Nanobody design against a Roseobacteraceae DUF1127 domain-containing protein

The binder covered a mostly helical surface of the target, a DUF1127 domain-containing protein from Roseobacteraceae. This surface combined a patch of leucine, isoleucine and valine side chains with polar and charged neighbours, several of them acidic. The binder was a nanobody (VHH) of 122 residues, numbered here sequentially along its chain. All structures and binding effects below were computed, and only experiments could confirm them.

Target sequence: MAHALSNTSIGFGPNSSVSKLVTAFKTARARRAIFAQTYSELASLNDRELADIGVARSNIRAIAKKHAESAL

Starting design: QVQLQESGGGLVQAGGSLRLSCAAAGRTDAISRVGWFRQAPGKEREFVGTMFLSTGLMYYADSVKGRFIISRDNAKNTVYLQMNSLKPEDTAVYYCAAVIRRPGSSDSERYWGQGTQVTVSS

Computed backbone of the complex, before any changes:
Amino acid sequence: MAHALSNTSIGFGPNSSVSKLVTAFKTARARRAIFAQTYSELASLNDRELADIGVARSNIRAIAKKHAESAL
Amino acid sequence: QVQLQESGGGLVQAGGSLRLSCAAAGRTDAISRVGWFRQAPGKEREFVGTMFLSTGLMYYADSVKGRFIISRDNAKNTVYLQMNSLKPEDTAVYYCAAVIRRPGSSDSERYWGQGTQVTVSS
């Protein structure tokens, strides 16, 4: 599919369609990494530590997701 | 092993702002999170907010969410609590707490400051 790749190369440069896709991909990867790190840290807390900060264990995933979305 | 000192408390009118500081000394490299708690007269100590130092996650009690912001200055080993839109019900002694994990244990160790008084007049 050389012609399809050739067509996608039209937008080379800052703010090109290709540059925007690469930036979006890198941002998504960074958010996944922040999510994984945040989830792991919260999941490592025992029930007493979670109660101290008013976090239900069932809410850990949602909290980590919100943090990852807002951190970048 | 970790010593904490709060500062910045005082008297402020409702709607005003204050910034509290929590300066840490000792084994500050072992701290995993710093939390803020408060205790009003005749009430139990309640959670205000916490910052997890490795992830930058900040988590707040619903009663202060959107009004209080935790921040830090790593060069000074200091964590701050910016308190905006203060209400009379925010009147309390504010404490910071640092948590470190004990080597070889799932339990954590918590160290408390001496507290700083915040009084919000109507």

In the starting model, the binder's CDR2 loop lay across the hydrophobic patch, with help from framework residue Phe47. Side chains from CDR1 and CDR3 met the target's Glu49 and Asp52. Each mutant was made from the best design so far and compared with it.

Mutant 1. Ser54 to Arg in CDR2 was combined with Ser105 to Thr in CDR3. Ser54 had hydrogen-bonded to the target's Glu41, while Ser105 had no lasting contact. In the prediction, the pair rendered the binder no more or less sticky toward the target, and it was not kept. Arg54 only grazed the target's Gln37 and Glu41, and Thr105 stayed clear. The arginine seemed to be tolerated without forming a salt bridge in this model.

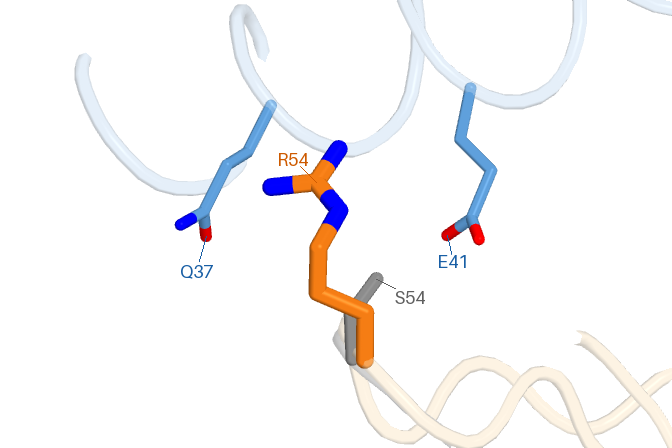
Ser54 to Arg beside the target's Gln37 and Glu41, with the old side chain in gray, the new one in orange and target residues in blue. Dashes in these pictures mark polar contacts in a single prediction; a bond that most other predictions lack is treated as absent in the text.

Mutant 2. Arg33 to Ile changed a CDR1 residue that had formed a salt bridge with the target's Glu49. All told, the variant was predicted to bind far more weakly, and it was dropped. The complex could not be modelled with confidence. Isoleucine can neither balance a carboxylate's charge nor donate hydrogen bonds to it, so the salt bridge was probably an anchor for the interface.

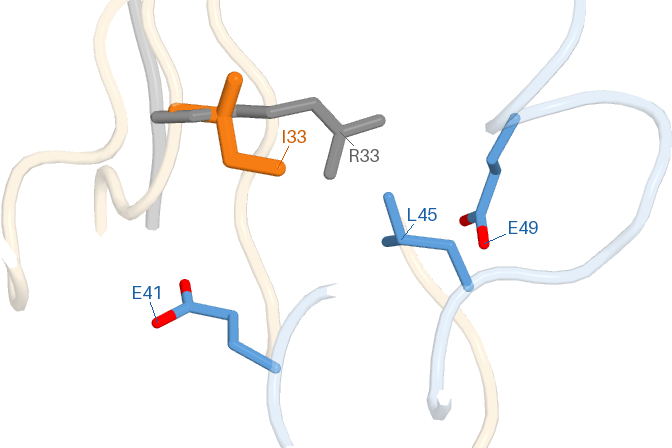
Arg33 to Ile, with the target's Glu41, Leu45 and Glu49.

Mutant 3. Thr50 to Ser and Ser54 to Met were both in CDR2. Thr50 had lightly touched the target's Ile53, and Ser54 had hydrogen-bonded to its Glu41. The change hurt predicted binding and was discarded. Ser50 still brushed Ile53, while Met54 made only a glancing contact with Glu41. Methionine is a poor partner for a carboxylate, which may explain the result, although the two mutations were not separated.

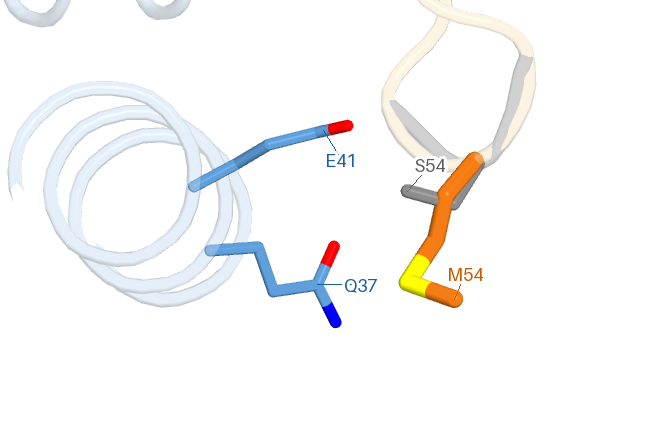
Ser54 to Met, with the target's Gln37 and Glu41.

Mutant 4. Leu57 to Phe in CDR2 came with Glu109 to Asp in CDR3. Leu57 had packed against the target's Thr38, Leu42, Ile63 and His67, and Glu109 had no consistent partner. The modelled binder was about as sticky as before, so the starting design stayed in place. Phe57 reached the same residues as leucine, and Asp109 remained free. The binder's Phe47 gained contact with the target's Asp52, while its Thr55 lost a backbone hydrogen bond to the target's His67. The site apparently had room for a phenyl ring.

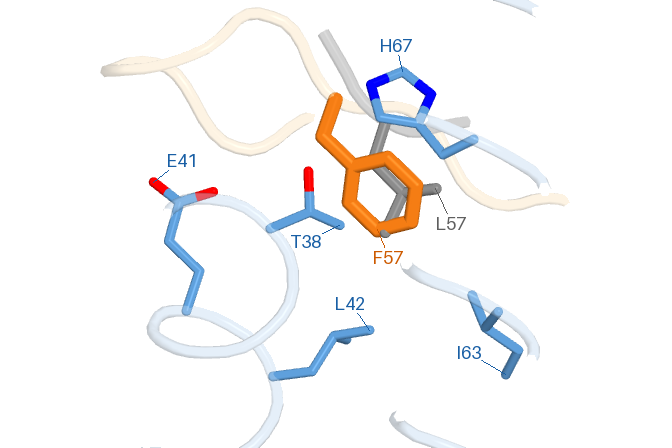
Leu57 to Phe among the target's Thr38, Glu41, Leu42, Ile63 and His67.

Mutant 5. Phe52 to Arg in CDR2 was paired with Ser106 to Ile in CDR3. Phe52 had rested on the target's Glu41, Leu42, Leu45 and Ile53, whereas Ser106 had no stable contact. This variant was expected to bind much more weakly and was set aside. No reliable binding arrangement emerged. Placing a charge against the hydrophobic patch was the likelier cause, though a contribution from Ile106 could not be excluded.

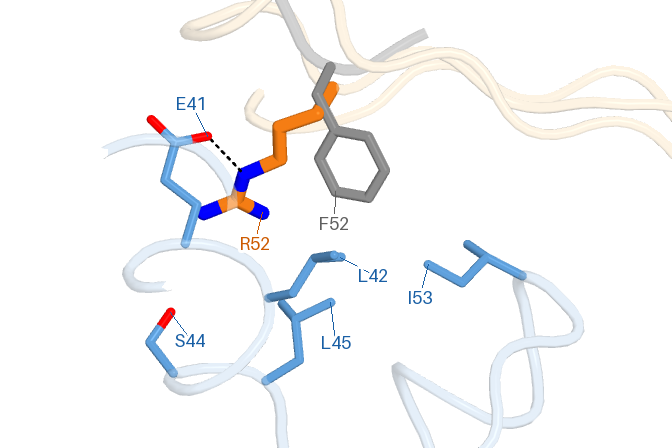
Phe52 to Arg, with the target's Glu41, Leu42, Ser44, Leu45 and Ile53.

Mutant 6. Thr55 to Ile and Leu57 to Tyr altered nearby CDR2 positions. Thr55 had packed against the target's Gln37, hydrogen-bonded to Glu41 and made a backbone hydrogen bond to His67. Leu57 had contacted the target's Thr38, Leu42, Ile63 and His67. The change badly hurt computed binding and was not adopted. The model gave no dependable placement for the binder. Burying a tyrosine hydroxyl or crowding two larger side chains could have been responsible, but this mutant alone could not assign the cause.

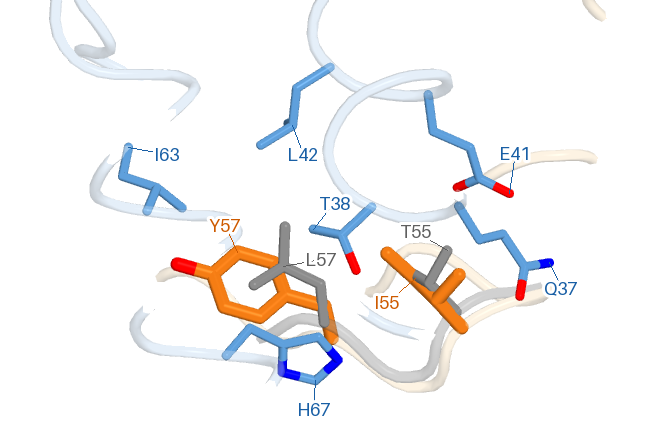
Thr55 to Ile and Leu57 to Tyr, with the target's Gln37, Thr38, Glu41, Leu42, Ile63 and His67.

Mutant 7. Ser108 to Glu replaced a CDR3 residue that had hydrogen-bonded to the target's Glu49. The mutation rendered the binder far less sticky in the prediction, and it was rejected. The position of the binder on the target became uncertain. The new carboxylate would probably have repelled Glu49, and it might also have competed for the binder's own arginines around that residue.

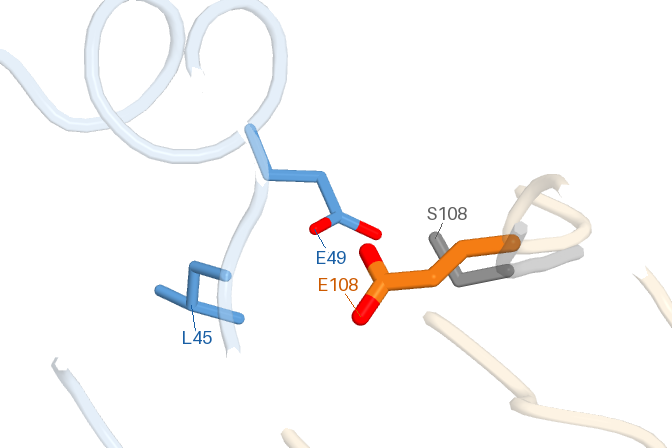
Ser108 to Glu, with the target's Leu45 and Glu49.

Mutant 8. Ser105 to Thr was made on its own, at a CDR3 position with no lasting target contact. Overall, the variant was predicted to bind about as well as the starting design and did not replace it. Thr105 also stayed off the target, which was consistent with a neutral result. Elsewhere, the binder's Phe47 and Thr55 picked up packing against the target's Asp52 and Thr38, respectively, with no evident benefit.

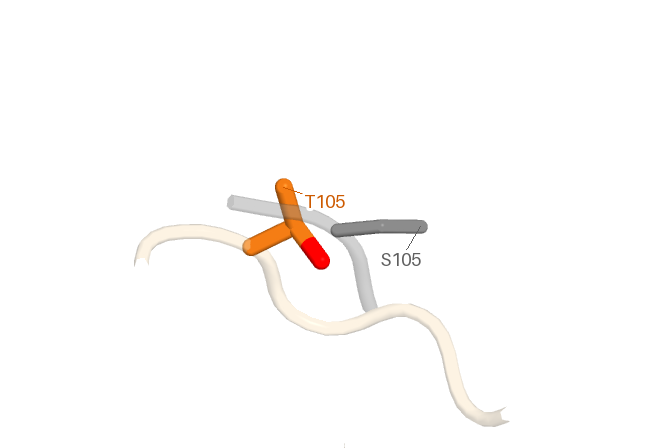
Ser105 to Thr, with no target residue near enough to be drawn.

Mutant 9. Leu57 to Met and Tyr59 to Thr were made together in CDR2. Leu57 had lain against the target's Thr38, Leu42, Ile63 and His67, and Tyr59 against its Val55 and Ile63. The change was unfavorable for predicted binding and was not kept. Met57 retained its predecessor's partners except Ile63, and Thr59 traded the ring's packing for a hydrogen bond to the backbone of the target's Ile53. The binder's Phe47 and Thr50 gained packing on the target's Asp52 and Ile53, respectively. These gains apparently did not make up for the reduced cover over the hydrophobic patch.

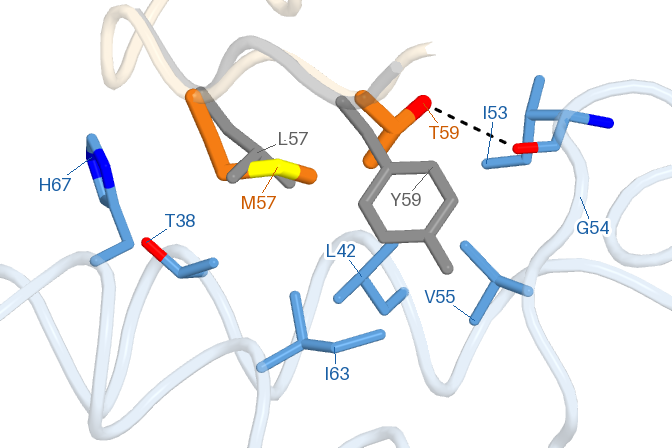
Leu57 to Met and Tyr59 to Thr, with the target's Thr38, Leu42, Ile53, Gly54, Val55, Ile63 and His67.

Mutant 10. Thr55 to Arg in CDR2 accompanied Ser108 to Gly in CDR3. Thr55 had contacted the target's Gln37, Glu41 and His67, and Ser108 had hydrogen-bonded to its Glu49. The binder came out less sticky in the calculation, so neither mutation was retained. Arg55 kept only the packing on Gln37, Gly108 hardly reached Glu49, and the binder's Leu57 lost the target's Ile63. In CDR3, Ser106 (through its backbone) and Asp107 gained hydrogen bonds to the target's Asn46, and Asp107 formed a salt bridge with its Arg48. The losses seemed to outweigh these additions, but neither mutation could be singled out.

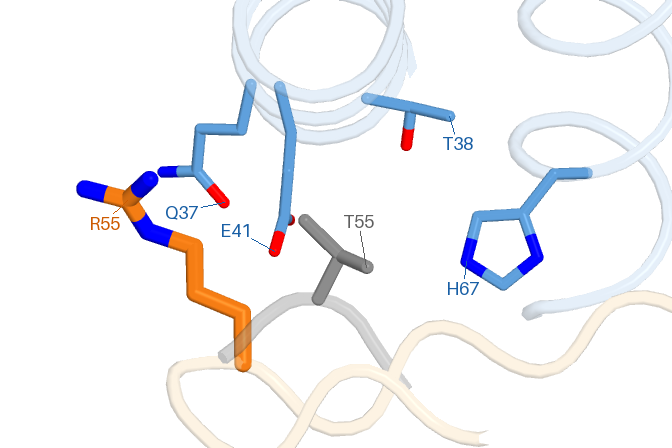
Thr55 to Arg, with the target's Gln37, Thr38, Glu41 and His67.

Mutant 11. Leu57 to Met was made alone, replacing the CDR2 leucine that had packed against the target's Thr38, Leu42, Ile63 and His67. On balance, the variant was predicted to bind more weakly, and it was dropped. Met57 again missed Ile63, and the binder's Thr55 lost its backbone hydrogen bond to His67. That bond had also vanished in mutant 4 without a net penalty. A likelier explanation was that the slender, flexible methionine filled this site less well than a branched or ring-shaped hydrocarbon.

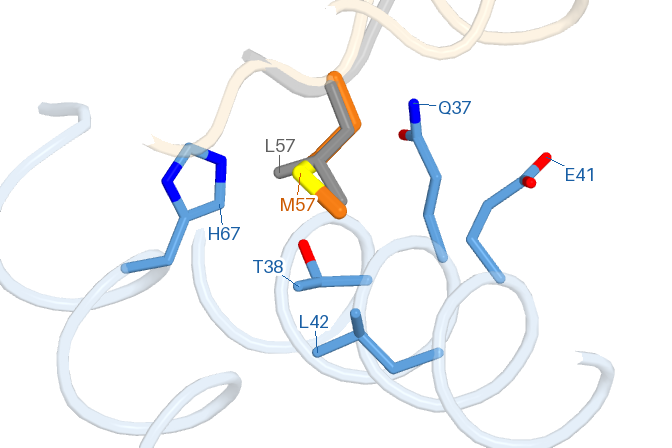
Leu57 to Met, with the old binder laid onto the new pose beside the target's Gln37, Thr38, Glu41, Leu42 and His67.

Mutant 12. Ser32 to Gly and Arg33 to Gly removed adjacent side chains in CDR1. Ser32 had skimmed the target's Glu41, and Arg33 had formed the salt bridge with its Glu49. The change severely hurt predicted binding and was discarded. As in mutant 2, no trustworthy complex was obtained. Loss of Arg33 was the common feature and the probable cause, although consecutive glycines may also have loosened the loop.

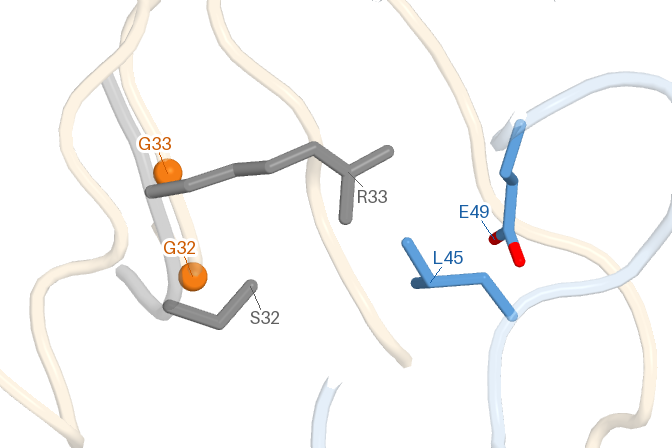
Arg33 to Gly and Ser32 to Gly, with the target's Leu45 and Glu49.

Mutant 13. Ser32 to Glu changed only the CDR1 serine that had lightly touched the target's Glu41. The mutation was predicted to make the binder less sticky and was not carried forward. Glu32 had no steady contact with the target, so direct contacts explained little. Longer-range repulsion from the acidic surface was one possibility.

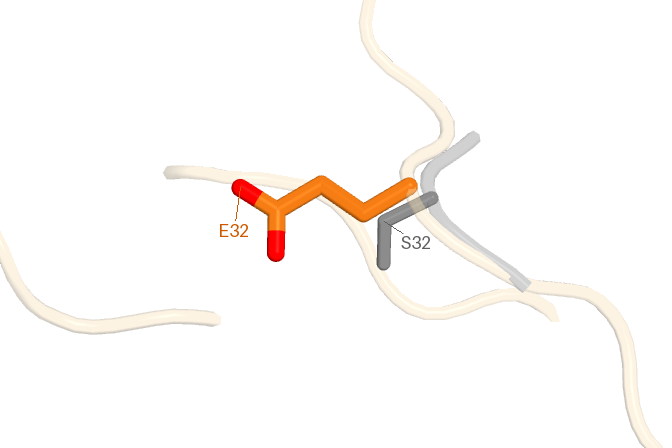
Ser32 to Glu, with no target residue close enough to be drawn.

Mutant 14. Thr55 to Ile was made alone in CDR2. The threonine had packed against the target's Gln37 and hydrogen-bonded to Glu41, with its backbone bonded to His67. All told, the variant was predicted to bind more strongly, and it became the best design so far. Ile55 packed against Gln37, Thr38 and Glu41 and preserved the backbone bond, while the binder's Phe47 gained contact with the target's Asp52. Covering the carbon-rich parts of these polar side chains seemed to be worth more than the threonine's hydrogen bond. The result also pointed to Tyr57, alone or combined with Ile55, as the problem in mutant 6.

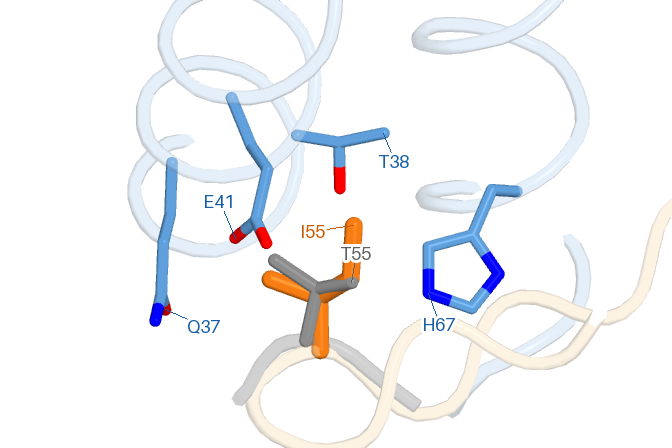
Thr55 to Ile, with the target's Gln37, Thr38, Glu41 and His67.

Mutant 15. Ser32 to Lys in CDR1 and Ser108 to Lys in CDR3 were added to the Ile55 design. Ser32 had grazed the target's Glu41, and Ser108 had hydrogen-bonded to its Glu49. The change was roughly neutral for computed binding and was not kept. Lys32 still only grazed Glu41, while Lys108 packed against Glu49 and formed a salt bridge with it. However, the binder's Arg101 lost its own bridge to Glu49, and its Phe47 lost the target's Asp52. The new lysine may simply have displaced an existing partner of the glutamate.

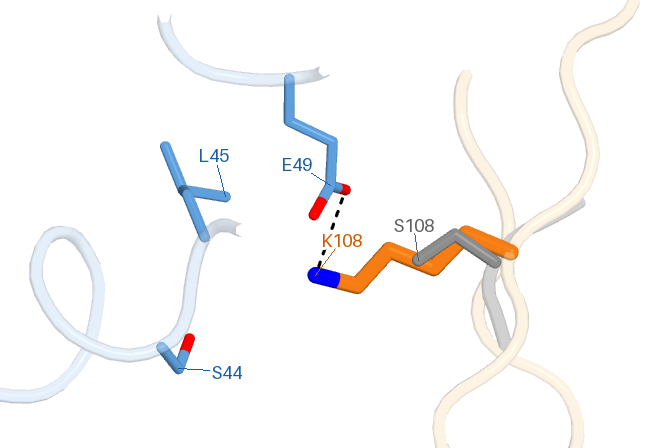
Ser108 to Lys, with the target's Ser44, Leu45 and Glu49.

Mutant 16. Leu57 to Phe in CDR2 was combined with Arg101 to Lys in CDR3. In the Ile55 design, Leu57 had packed against the target's Leu42, Ile63 and His67, and Arg101 had formed a salt bridge with its Glu49. The pair rendered the modelled binder stickier, making this the best design so far. Phe57 contacted Thr38, Leu42 and His67 but not Ile63, and Lys101 had no steady partner. The binder's Phe52 lost the target's Ile53, and its Ile55 lost both the packing on Thr38 and the backbone bond to His67. These contacts did not explain the gain, and neither mutation could be credited alone.

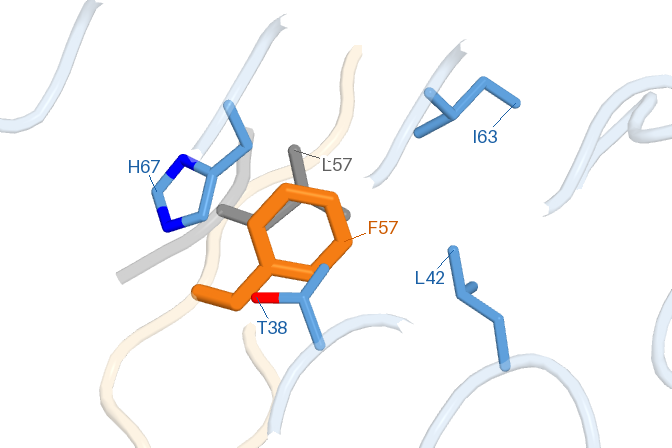
Leu57 to Phe, with the target's Thr38, Leu42, Ile63 and His67.

Mutant 17. Ser54 to Arg in CDR2 and Arg110 to Asp in CDR3 were made in the design carrying Ile55, Phe57 and Lys101. Ser54 had hydrogen-bonded to the target's Glu41. Arg110 had formed a salt bridge with the target's Asp52 while lying close to its like-charged Arg48. The variant was expected to bind more strongly, and both mutations were kept. Arg54 formed a salt bridge with Glu41, which it had not done in mutant 1. Asp110 paired with Arg48 but lay near Asp52, exchanging one attraction and repulsion for another. Better charge matching was a plausible reason, though the share of each mutation was unknown.

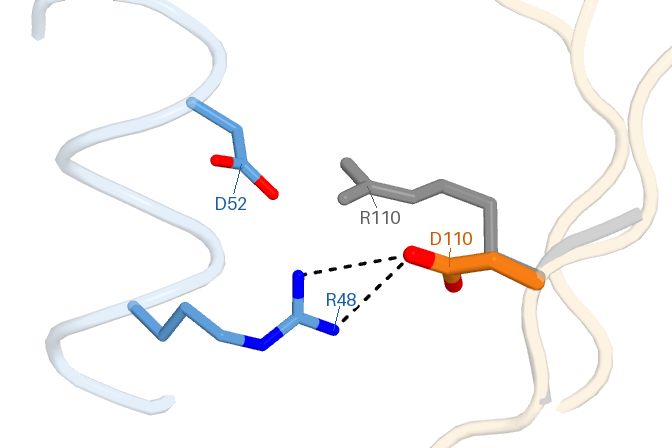
Arg110 to Asp, with the target's Arg48 and Asp52.

Mutant 17 was the best design overall and was predicted to bind far more strongly than the start. It carried Ser54 to Arg, Thr55 to Ile, Leu57 to Phe, Arg101 to Lys and Arg110 to Asp.

Final design: QVQLQESGGGLVQAGGSLRLSCAAAGRTDAISRVGWFRQAPGKEREFVGTMFLRIGFMYYADSVKGRFIISRDNAKNTVYLQMNSLKPEDTAVYYCAAVIKRPGSSDSEDYWGQGTQVTVSS

Its interface was modelled with confidence. In this model, the binder's Lys101 formed a salt bridge with the target's Glu49 and a hydrogen bond to the backbone of Ser44, and its Ile55 again touched the target's Thr38. Like charges remained close between binder Asp110 and target Asp52, and between binder Lys65 and target Lys66.

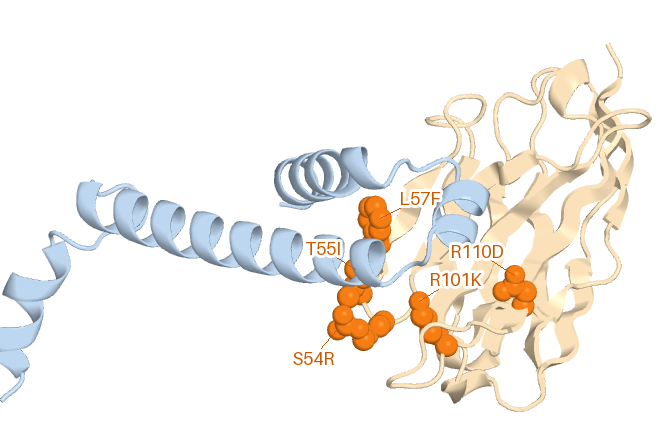
The whole final complex, with the target in pale blue, the binder in pale orange and the side chains that differ from the start as orange spheres.

Taken together, the predictions favored a binder that laid bulky nonpolar side chains on the target's hydrophobic patch and met its glutamates with positive charges or hydrogen-bond donors. The packing came from the binder's Phe47, Phe52 and Tyr59, with isoleucine at position 55 and leucine or phenylalanine at 57. The target's Glu49 was best served by Arg33, supported by arginine or lysine at 101 and a donor such as serine at 108. Arg54 facing the target's Glu41 and Asp110 facing its Arg48 were favored as a pair. The predictions argued against replacing Arg33, putting glutamate at binder positions 32 or 108, or using methionine at 57. With less certainty, because these came in double mutants, they also disfavored arginine at 52 or 55, methionine at 54, tyrosine at 57 and threonine at 59.